# Antibody Fv design against a bacterial thioredoxin domain-containing protein

The target is a bacterial thioredoxin domain-containing protein, or possibly one domain of it: MNPVHTESNSMHLRNKFSLMLFYRDDNRESQAMRIVINEAVQQFELQKIISIEEVEFDRENELCLRYKIYGFPTLLVFVNQELVEKYYGQIQKNDIEKILHELIHN

The starting Fv has heavy (H:) and light (L:) chains, each numbered sequentially, while target residues carry no prefix: VH: EVQLVESGAEVKKPGSSVKVSCMASGGDFDNRIFSWVRQAPGQGLEWMGGIGIASRNTNYAQKFQGRVTITADASTSTVYMELSSLRSEDTAVYYCARSGIILTPGGLTPVPDVWGQGTTVTVSS VL: QSALTQPASLSGSPGQSITISCSGSSSDSVAGQSISWYQQHPGKAPKLIIYDDSKRASGVSDRLSGSKSGTTASLTISGLQAEDEADYYCSSALSSKSYVFGGGTKLTVL

Folding the sequences together gives this model.
């Protein structure tokens, strides 16, 4: 039996993770984040344990009211349907990859 | 906990094909990236190609493009490598490896961290 | 694509320290890459010993250390022992599904 040699062997495969991105189609920062998130999930084969929901920002949108979303882009992170983090404004590829890494190891 | 067990040694004639299997046990298969790496006698390690199990996307080293096919069967947790048009130069030990995902300053990075025992393929004329 | 260049062979006496180099073909190739090191004893599969330039894999002796400076990654083995006699490979990921290995270094302990 090989012991765990890297951080990735401790992936929490029983958990389900969700990312909810509040965006606007005409906003370049929103589009950049959308692309980075989707590419990272696909490149590292995480599609079956991380779901991505994209919500068009509108002050009267039910999800925006529910989670108190006042601007875009905004990223919410859920573990087993419980909100655990909220990120306001554009975050960069490195930050997104840090979030994904923490999810699959915690 | 995770083990990779490869199929047994093969003796093949030039021009034929070989298909080596690699069965993973003791861990998640569906969200992993697997690679095949070979080593000719007295030579170094040579990456041949890899596969992402969730997407089934493959990538092959240029040297093997057109001769290697990597596939997977999730129901048996098995990855396969088929090498066609065998030559004596293909005599080697063929390893499968599973990658972990680590976080580096450059971002997420795969690292082959679990290896099979190797399958010896001998191509003799 | 940059090849990873290692010396073909090195030797040392028990108790000494040795350093195995791993260089890219350009000044920035190794500096921007996460370098891993593998140890391979005869007849055995490669074993990951160092990842992310300097982190030890589980169960690896603290006599083995990795570092990176500029275009060169280094594996240092201190207090050489007979069990350190093996082939050593550096490696880097080129993508999520693509890797490169250095040519390998045969370490002999005299």
């Amino acid at each position: 039996m090989n012991p765990v040699h890297t951080e990735s062997n401790s992936m929490h495969l029983r958990n389900k993770f969700s990312l909810m991105l509040f965006y606007r189609d005409d906003n370049r920062e929103s589009q950049a984040m959308r692309i980075v998130i989707n590419e990272a999930v696909q490149q590292f084969e995480l599609q079956k344990i991380i779901s991505i929901e994209e919500v068009e920002f509108d002050r009267e949108n039910e999800l925006c009211l529910r989670y108190k979303i006042y601007g875009f882009p905004t990223l919410l992170v859920f573990v087993n349907q419980e909100l655990v983090e909220k990120y306001y404004g554009q975050i960069q590829k490195n930050d997104i990859e840090k979030i994904l890494h923490e999810l699959i190891h915690n | 906990e995770v083990q990779l067990v490869e199929s047994g040694a093969e003796v093949k004639k030039p021009g034929s094909s070989v298909k080596v299997s690699c069965m993973a046990s003791g861990g998640d298969f569906d969200n992993r990236i697997f690679s095949w790496v070979r080593q000719a006698p007295g030579q170094g390690l040579e990456w041949m190609g890899g596969i992402g199990i969730a997407s089934r996307n493959t990538n092959y080293a240029q040297k093997f493009q057109g001769r290697v096919t990597i596939t997977a069967d999730a129901s048996t947790s098995t990855v396969y490598m088929e090498l066609s048009s065998l030559r004596s130069e293909d005599t080697a030990v063929y390893y499968c490896a599973r990658s972990g995902i680590i976080l580096t300053p450059g971002g997420l990075t795969p690292v082959p961290d679990v290896w099979g025992q190797g399958t010896t393929v001998t191509v003799s004329s | 694509q940059s090849a990873l260049t290692q010396p073909a062979s090195l030797s040392g006496s028990p108790g000494q320290s040795i350093t195995i180099s791993c260089s890219g073909s350009s000044s920035d190739s190794v500096a921007g890459q996460s370098i891993s090191w593998y140890q391979q004893h005869p007849g055995k599969a490669p074993k990951l010993i160092i990842y992310d330039d300097s982190k030890r894999a589980s169960g690896v002796s603290d006599r083995l250390s990795g570092s990176k400076s500029g275009t060169t990654a280094s594996l240092t083995i201190s207090g050489l022992q007979a069990e350190d006699e093996a082939d050593y490979y550096c490696s880097s990921a080129l993508s999520s599904k693509s890797y490169v290995f250095g040519g390998g270094t045969k370490l002999t302990v005299l």

Every structure and binding outcome described here is a computational prediction, not a measurement.

## Step 1: H:D30Y

For H:D30Y, the predicted effect on binding is unfavorable. In the parent, the best design so far, H:Asp30 sits in CDR-H1 and only grazes Glu45 and Lys48 in a target loop. The tyrosine variant yields no reliable pose, so its contacts cannot be read. A small acid may suit the neighborhood of Lys48 better than a bulky, neutral ring does. The parent stays.

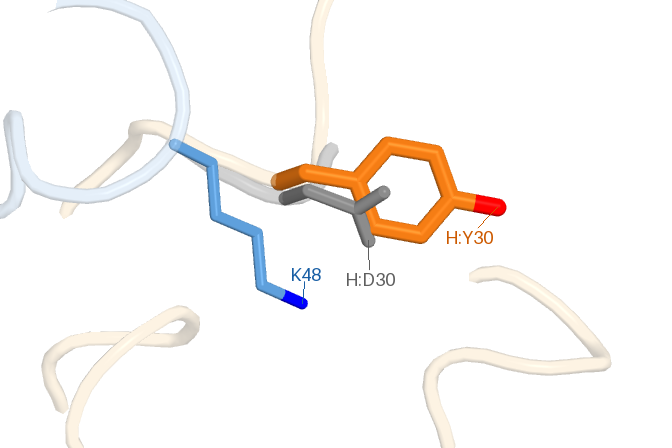
H:D30Y near Lys48, with the old side chain in gray, the new one in orange and the target in blue. Only one of the repeated predictions is pictured each time, with dashes for its possible hydrogen bonds; the description keeps to bonds found in a majority of the models.

## Step 2: H:I53M and H:T109S

When H:I53M and H:T109S are introduced into the parent, predicted binding improves. In CDR-H2, H:Ile53 brushes Glu45, and the longer, more flexible methionine brushes Lys48 as well. In CDR-H3, position 109 stays in marginal contact with Phe44 whether it is threonine or serine. Elsewhere, H:Asn31 stops packing against Ile49.

These small changes do not explain the gain, and neither mutation can be credited alone. Both are carried forward.

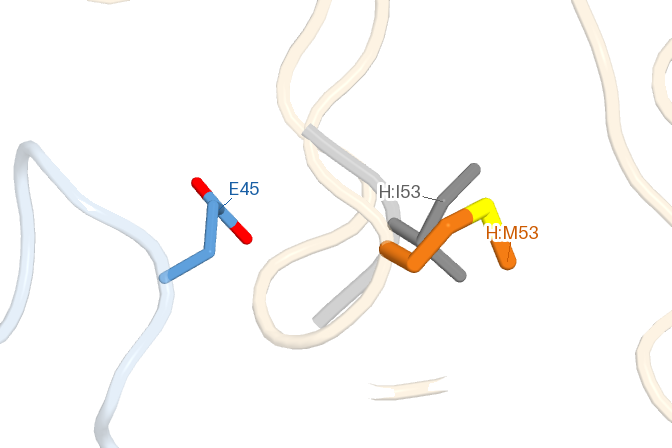
H:I53M beside Glu45.

## Step 3: H:I101P

H:I101P comes back with a large drop in predicted affinity. H:Ile101, in CDR-H3, rests against Phe44 and Ile104 on the target's helices, and its backbone forms a hydrogen bond to His105. With proline there, the complex cannot be placed with confidence.

Proline has less reach than isoleucine, lacks a backbone NH and restricts the shape of the loop. It probably disturbs both the hydrophobic fit and the backbone geometry, and it is dropped.

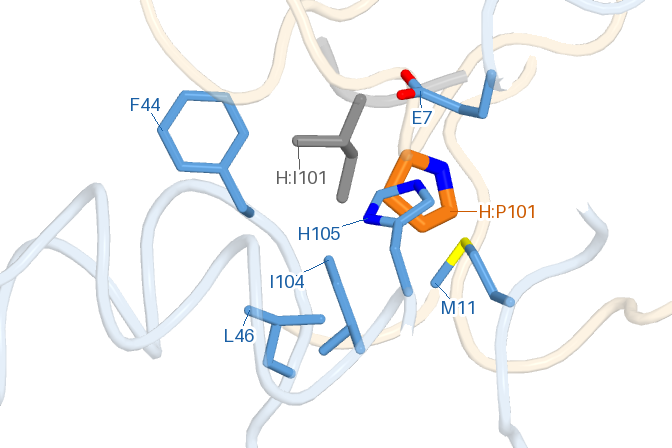
H:I101P laid onto the parent's pose, among Glu7, Met11, Phe44, Leu46, Ile104 and His105.

## Step 4: H:G100T and H:D113K

When you put H:G100T and H:D113K into CDR-H3, modelled affinity holds about level. H:Gly100 has no consistent target contact, and threonine adds only a light touch on His105. H:Asp113 skims Val4, His5 and Thr6 near the target's N-terminus, whereas lysine finds no stable partner.

The pose moves, and the packing of H:Asp28 against Leu13 and of H:Ala54 against Lys48 is lost. Those contacts may matter little, or the two mutations may offset each other. Neither is kept.

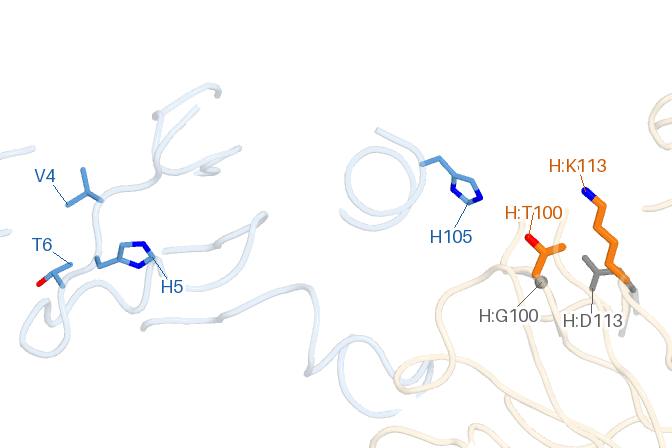
H:D113K and H:G100T with Val4, His5, Thr6 and His105.

## Step 5: H:L103T

For H:L103T, the computed binding verdict is strongly unfavorable. H:Leu103, in CDR-H3, lies against Lys98 and His101 on a target helix. Although both are polar, the lysine's carbon chain and the face of the histidine ring offer surfaces that a leucine can cover.

The threonine variant has no dependable pose. Its shorter, more polar side chain likely cannot supply the same nonpolar cover. The parent keeps its leucine.

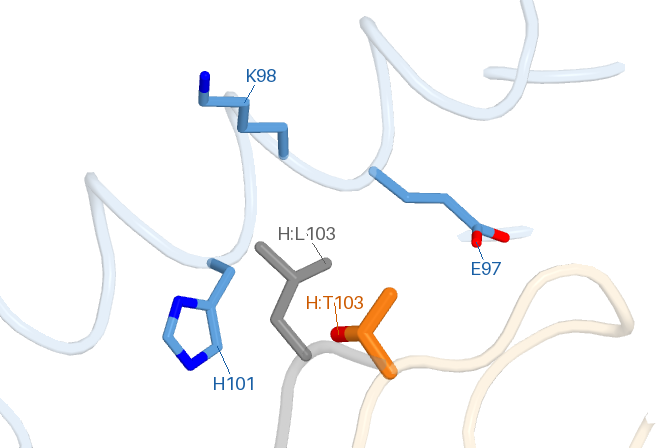
H:L103T superposed on the parent's pose, beside Glu97, Lys98 and His101.

## Step 6: H:P110T

With H:P110T in the parent, binding is predicted to improve. H:Pro110, in CDR-H3, only just reaches Phe44, while threonine packs properly against it.

Removing the proline ring may let the loop settle closer, and threonine's methyl group is a reasonable partner for an aromatic side chain. The new contact adds to a patch already engaged by H:Ile101 and H:Leu108. This variant becomes the parent.

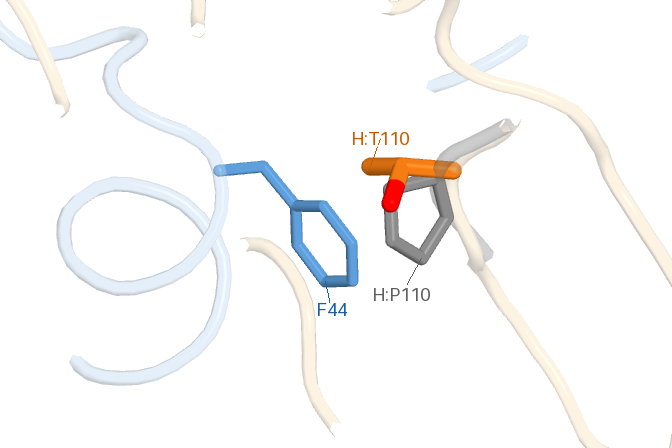
H:P110T next to Phe44.

## Step 7: L:S96F

L:S96F registers a fall in predicted affinity. L:Ser96, in CDR-L3, sits against Gln43 and Phe44 and forms a hydrogen bond to the Gln43 backbone. Phenylalanine keeps the packing but cannot make that bond. The pose shifts, and neighboring L:Lys97 also loses its hydrogen bond to the Gln43 backbone.

The likely lesson is that this spot needs a small side chain able to approach the backbone closely, even with the aromatic Phe44 alongside. Serine is retained.

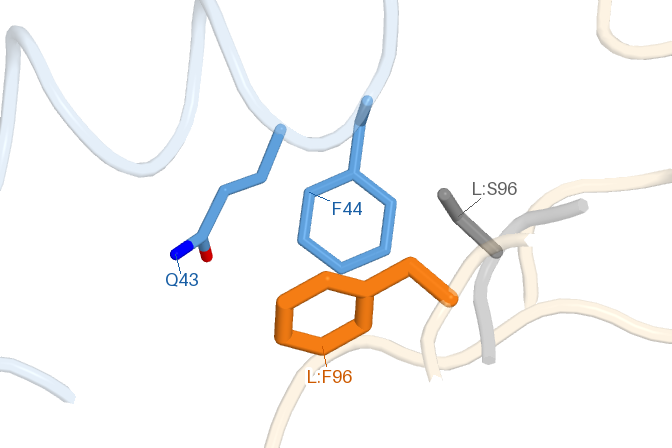
L:S96F against Gln43 and Phe44.

## Step 8: H:D113V

Put H:D113V into the binder and its expected affinity stays about the same. In the current parent, H:Asp113 lies near the like-charged Glu7. Valine removes that potential repulsion but makes no lasting contact of its own.

Together with the lysine in step 4, this suggests that position 113 contributes little to the interface. The mutation is not carried forward.

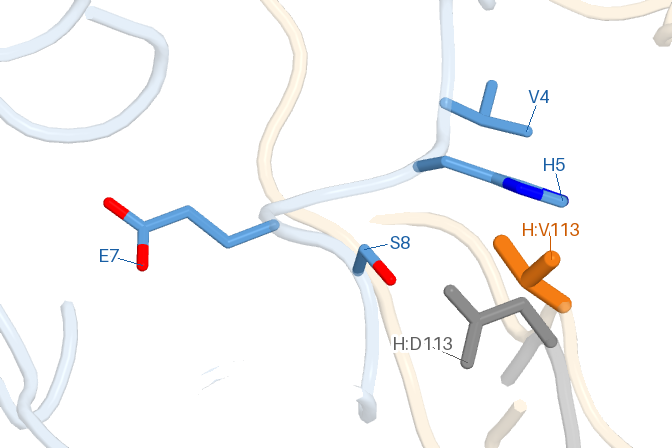
H:D113V with Val4, His5, Glu7 and Ser8.

## Step 9: H:N31T

For H:N31T, the predicted effect is neutral. In this parent, H:Asn31 of CDR-H1 is again resting against Ile49, and threonine does the same. The two side chains are similar in size, and the contact appears not to need asparagine's amide. The parent is unchanged.

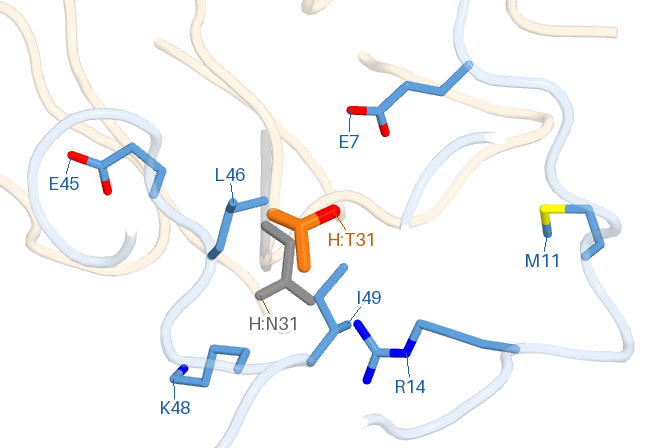
H:N31T among Glu7, Met11, Arg14, Glu45, Leu46, Lys48 and Ile49.

## Step 10: H:R56P and L:S96H

When H:R56P and L:S96H enter the parent together, modelled binding is greatly weakened. H:Arg56, in CDR-H2, makes glancing contact with Glu45, which proline does not maintain. L:His96 still lies against Gln43 and Phe44, but serine's hydrogen bond to the Gln43 backbone is gone, as is the one from L:Lys97. The pose changes, and H:Phe29 gains contact with Ile49.

The light-chain losses repeat those of step 7, suggesting that even a ring capable of hydrogen bonding fits poorly here. Proline may also remove a helpful charge near Glu45 or distort CDR-H2. The damage cannot be apportioned between the mutations, and both are discarded.

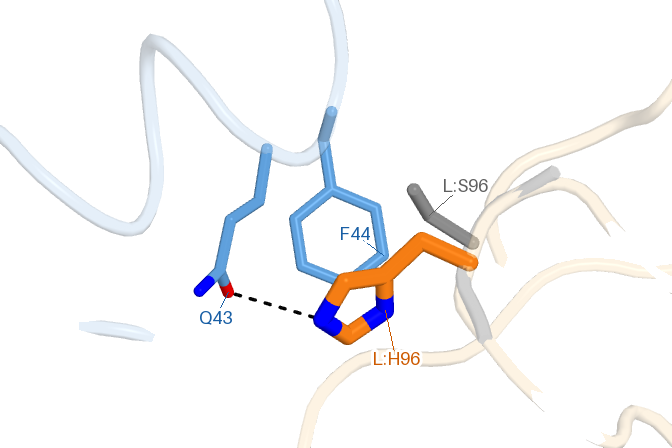
L:S96H against Gln43 and Phe44.

## Step 11: H:I102R

H:I102R comes back with lower predicted affinity. Isoleucine and arginine at this CDR-H3 position both touch His101 only lightly, so the direct contacts do not account for the loss. The pose does move. One possibility is that a long, charged side chain unsettles the loop between H:Ile101 and H:Leu103. Isoleucine stays.

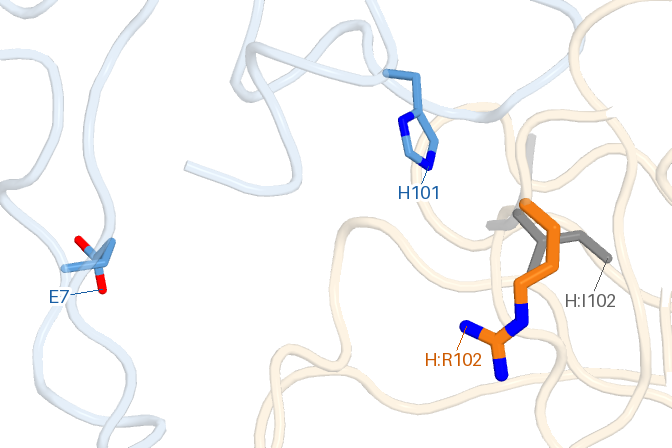
H:I102R with Glu7 and His101.

## Step 12: H:L103Q

When you put H:L103Q into the binder, computed affinity falls sharply. Glutamine reaches Lys98 and His101 just as leucine does, but the pose shifts and H:Leu108 loses its packing against Leu100.

Both polar replacements at this position, the shorter threonine and the longer glutamine, fare far worse than leucine. Reaching the helix therefore seems insufficient: leucine's nonpolar shape probably also helps seat the rest of CDR-H3. The mutation is dropped.

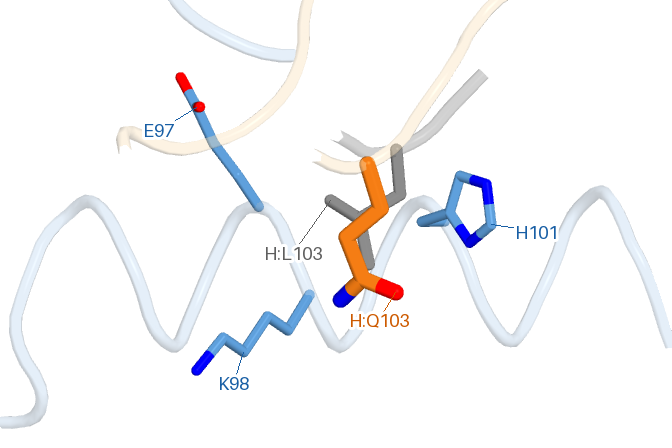
H:L103Q beside Glu97, Lys98 and His101.

## Step 13: H:R32K

For H:R32K, the predicted binding verdict is favorable. H:Arg32, in CDR-H1, grazes Glu7, Ser8 and Met11, whereas lysine grazes Glu45. The pose shifts, and H:Asp30 gains a salt bridge with Arg14 and packing against Lys48.

The benefit is probably indirect. Lysine keeps the positive charge with a smaller head group, which may let CDR-H1 bring its aspartate up to the target's basic residues. This variant becomes the parent.

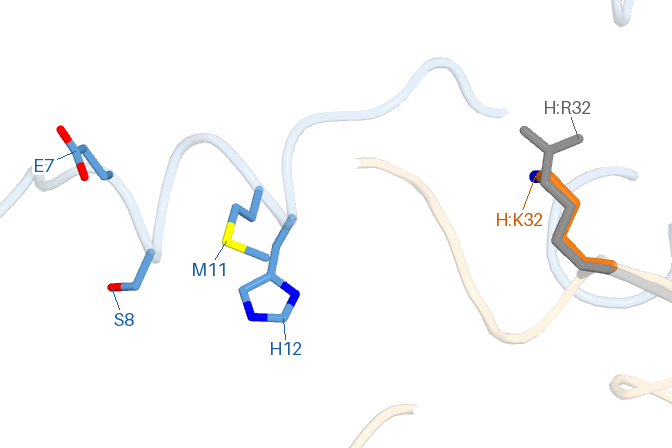
H:R32K with Glu7, Ser8, Met11 and His12.

## Step 14: H:K32R and H:G106S

Introducing H:K32R and H:G106S into the parent weakens predicted binding. The restored arginine has no regular target contact, giving up lysine's slight touch on Glu45. In CDR-H3, glycine and serine at position 106 both just brush Glu97. The pose moves, and H:Asp30 loses its salt bridge with Arg14 and its contact with Lys48.

This mirrors step 13 and is consistent with lysine helping to position H:Asp30, though the serine may also contribute to the loss. Neither mutation is kept.

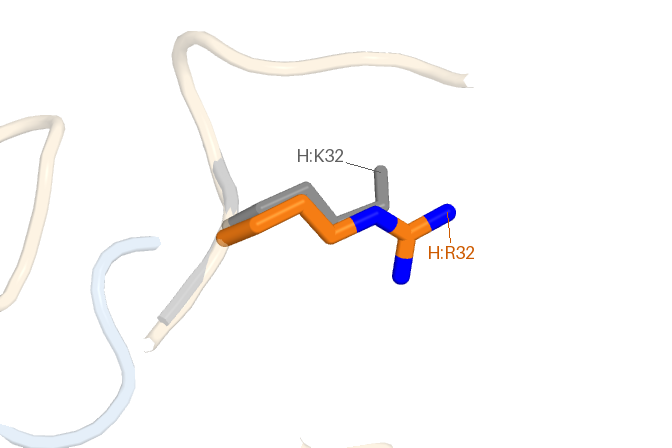
H:K32R, with no target residue near enough to be drawn.

## The resulting design

The best design is the one from step 13, carrying H:R32K, H:I53M, H:T109S and H:P110T. It is predicted to bind far better than the starting Fv, and its interface is modelled with confidence.

Its sequence is: VH: EVQLVESGAEVKKPGSSVKVSCMASGGDFDNKIFSWVRQAPGQGLEWMGGIGMASRNTNYAQKFQGRVTITADASTSTVYMELSSLRSEDTAVYYCARSGIILTPGGLSTVPDVWGQGTTVTVSS VL: QSALTQPASLSGSPGQSITISCSGSSSDSVAGQSISWYQQHPGKAPKLIIYDDSKRASGVSDRLSGSKSGTTASLTISGLQAEDEADYYCSSALSSKSYVFGGGTKLTVL

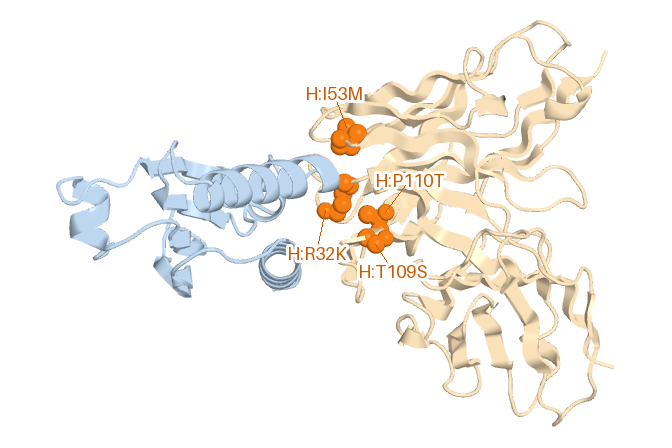
The whole final complex, with the target in pale blue, the binder in pale orange and the side chains that differ from the start as orange spheres.

## What this target wants from a binder

The predictions favor nonpolar CDR-H3 side chains against the target's helices. H:Ile101 meets Phe44 and Ile104, H:Leu103 covers Lys98 and His101, and H:Leu108 spans Phe44, Glu97, Leu100 and His101, although that leucine was never varied. Threonine is preferred to proline at H:110, where it adds packing against Phe44.

Around Gln43 and Glu45, the models favor close polar contacts. The small L:Ser96 and its neighbor L:Lys97 form hydrogen bonds to the Gln43 backbone, and the lysine also makes a salt bridge with Glu45. CDR-H2 holds Glu45 through backbone hydrogen bonds from H:Met53, H:Ala54 and H:Ser55, along with the serine's hydroxyl. At Arg14, acidic partners are favored: H:Asp28 and H:Asp30 both form salt bridges, the latter apparently helped by lysine at H:32.

The predictions argue against proline at H:101, polar replacements for H:Leu103, rings at L:96, tyrosine at H:30 and arginine at H:102. H:31 and H:113 look tolerant, but the substitutions tried there bring no predicted gain.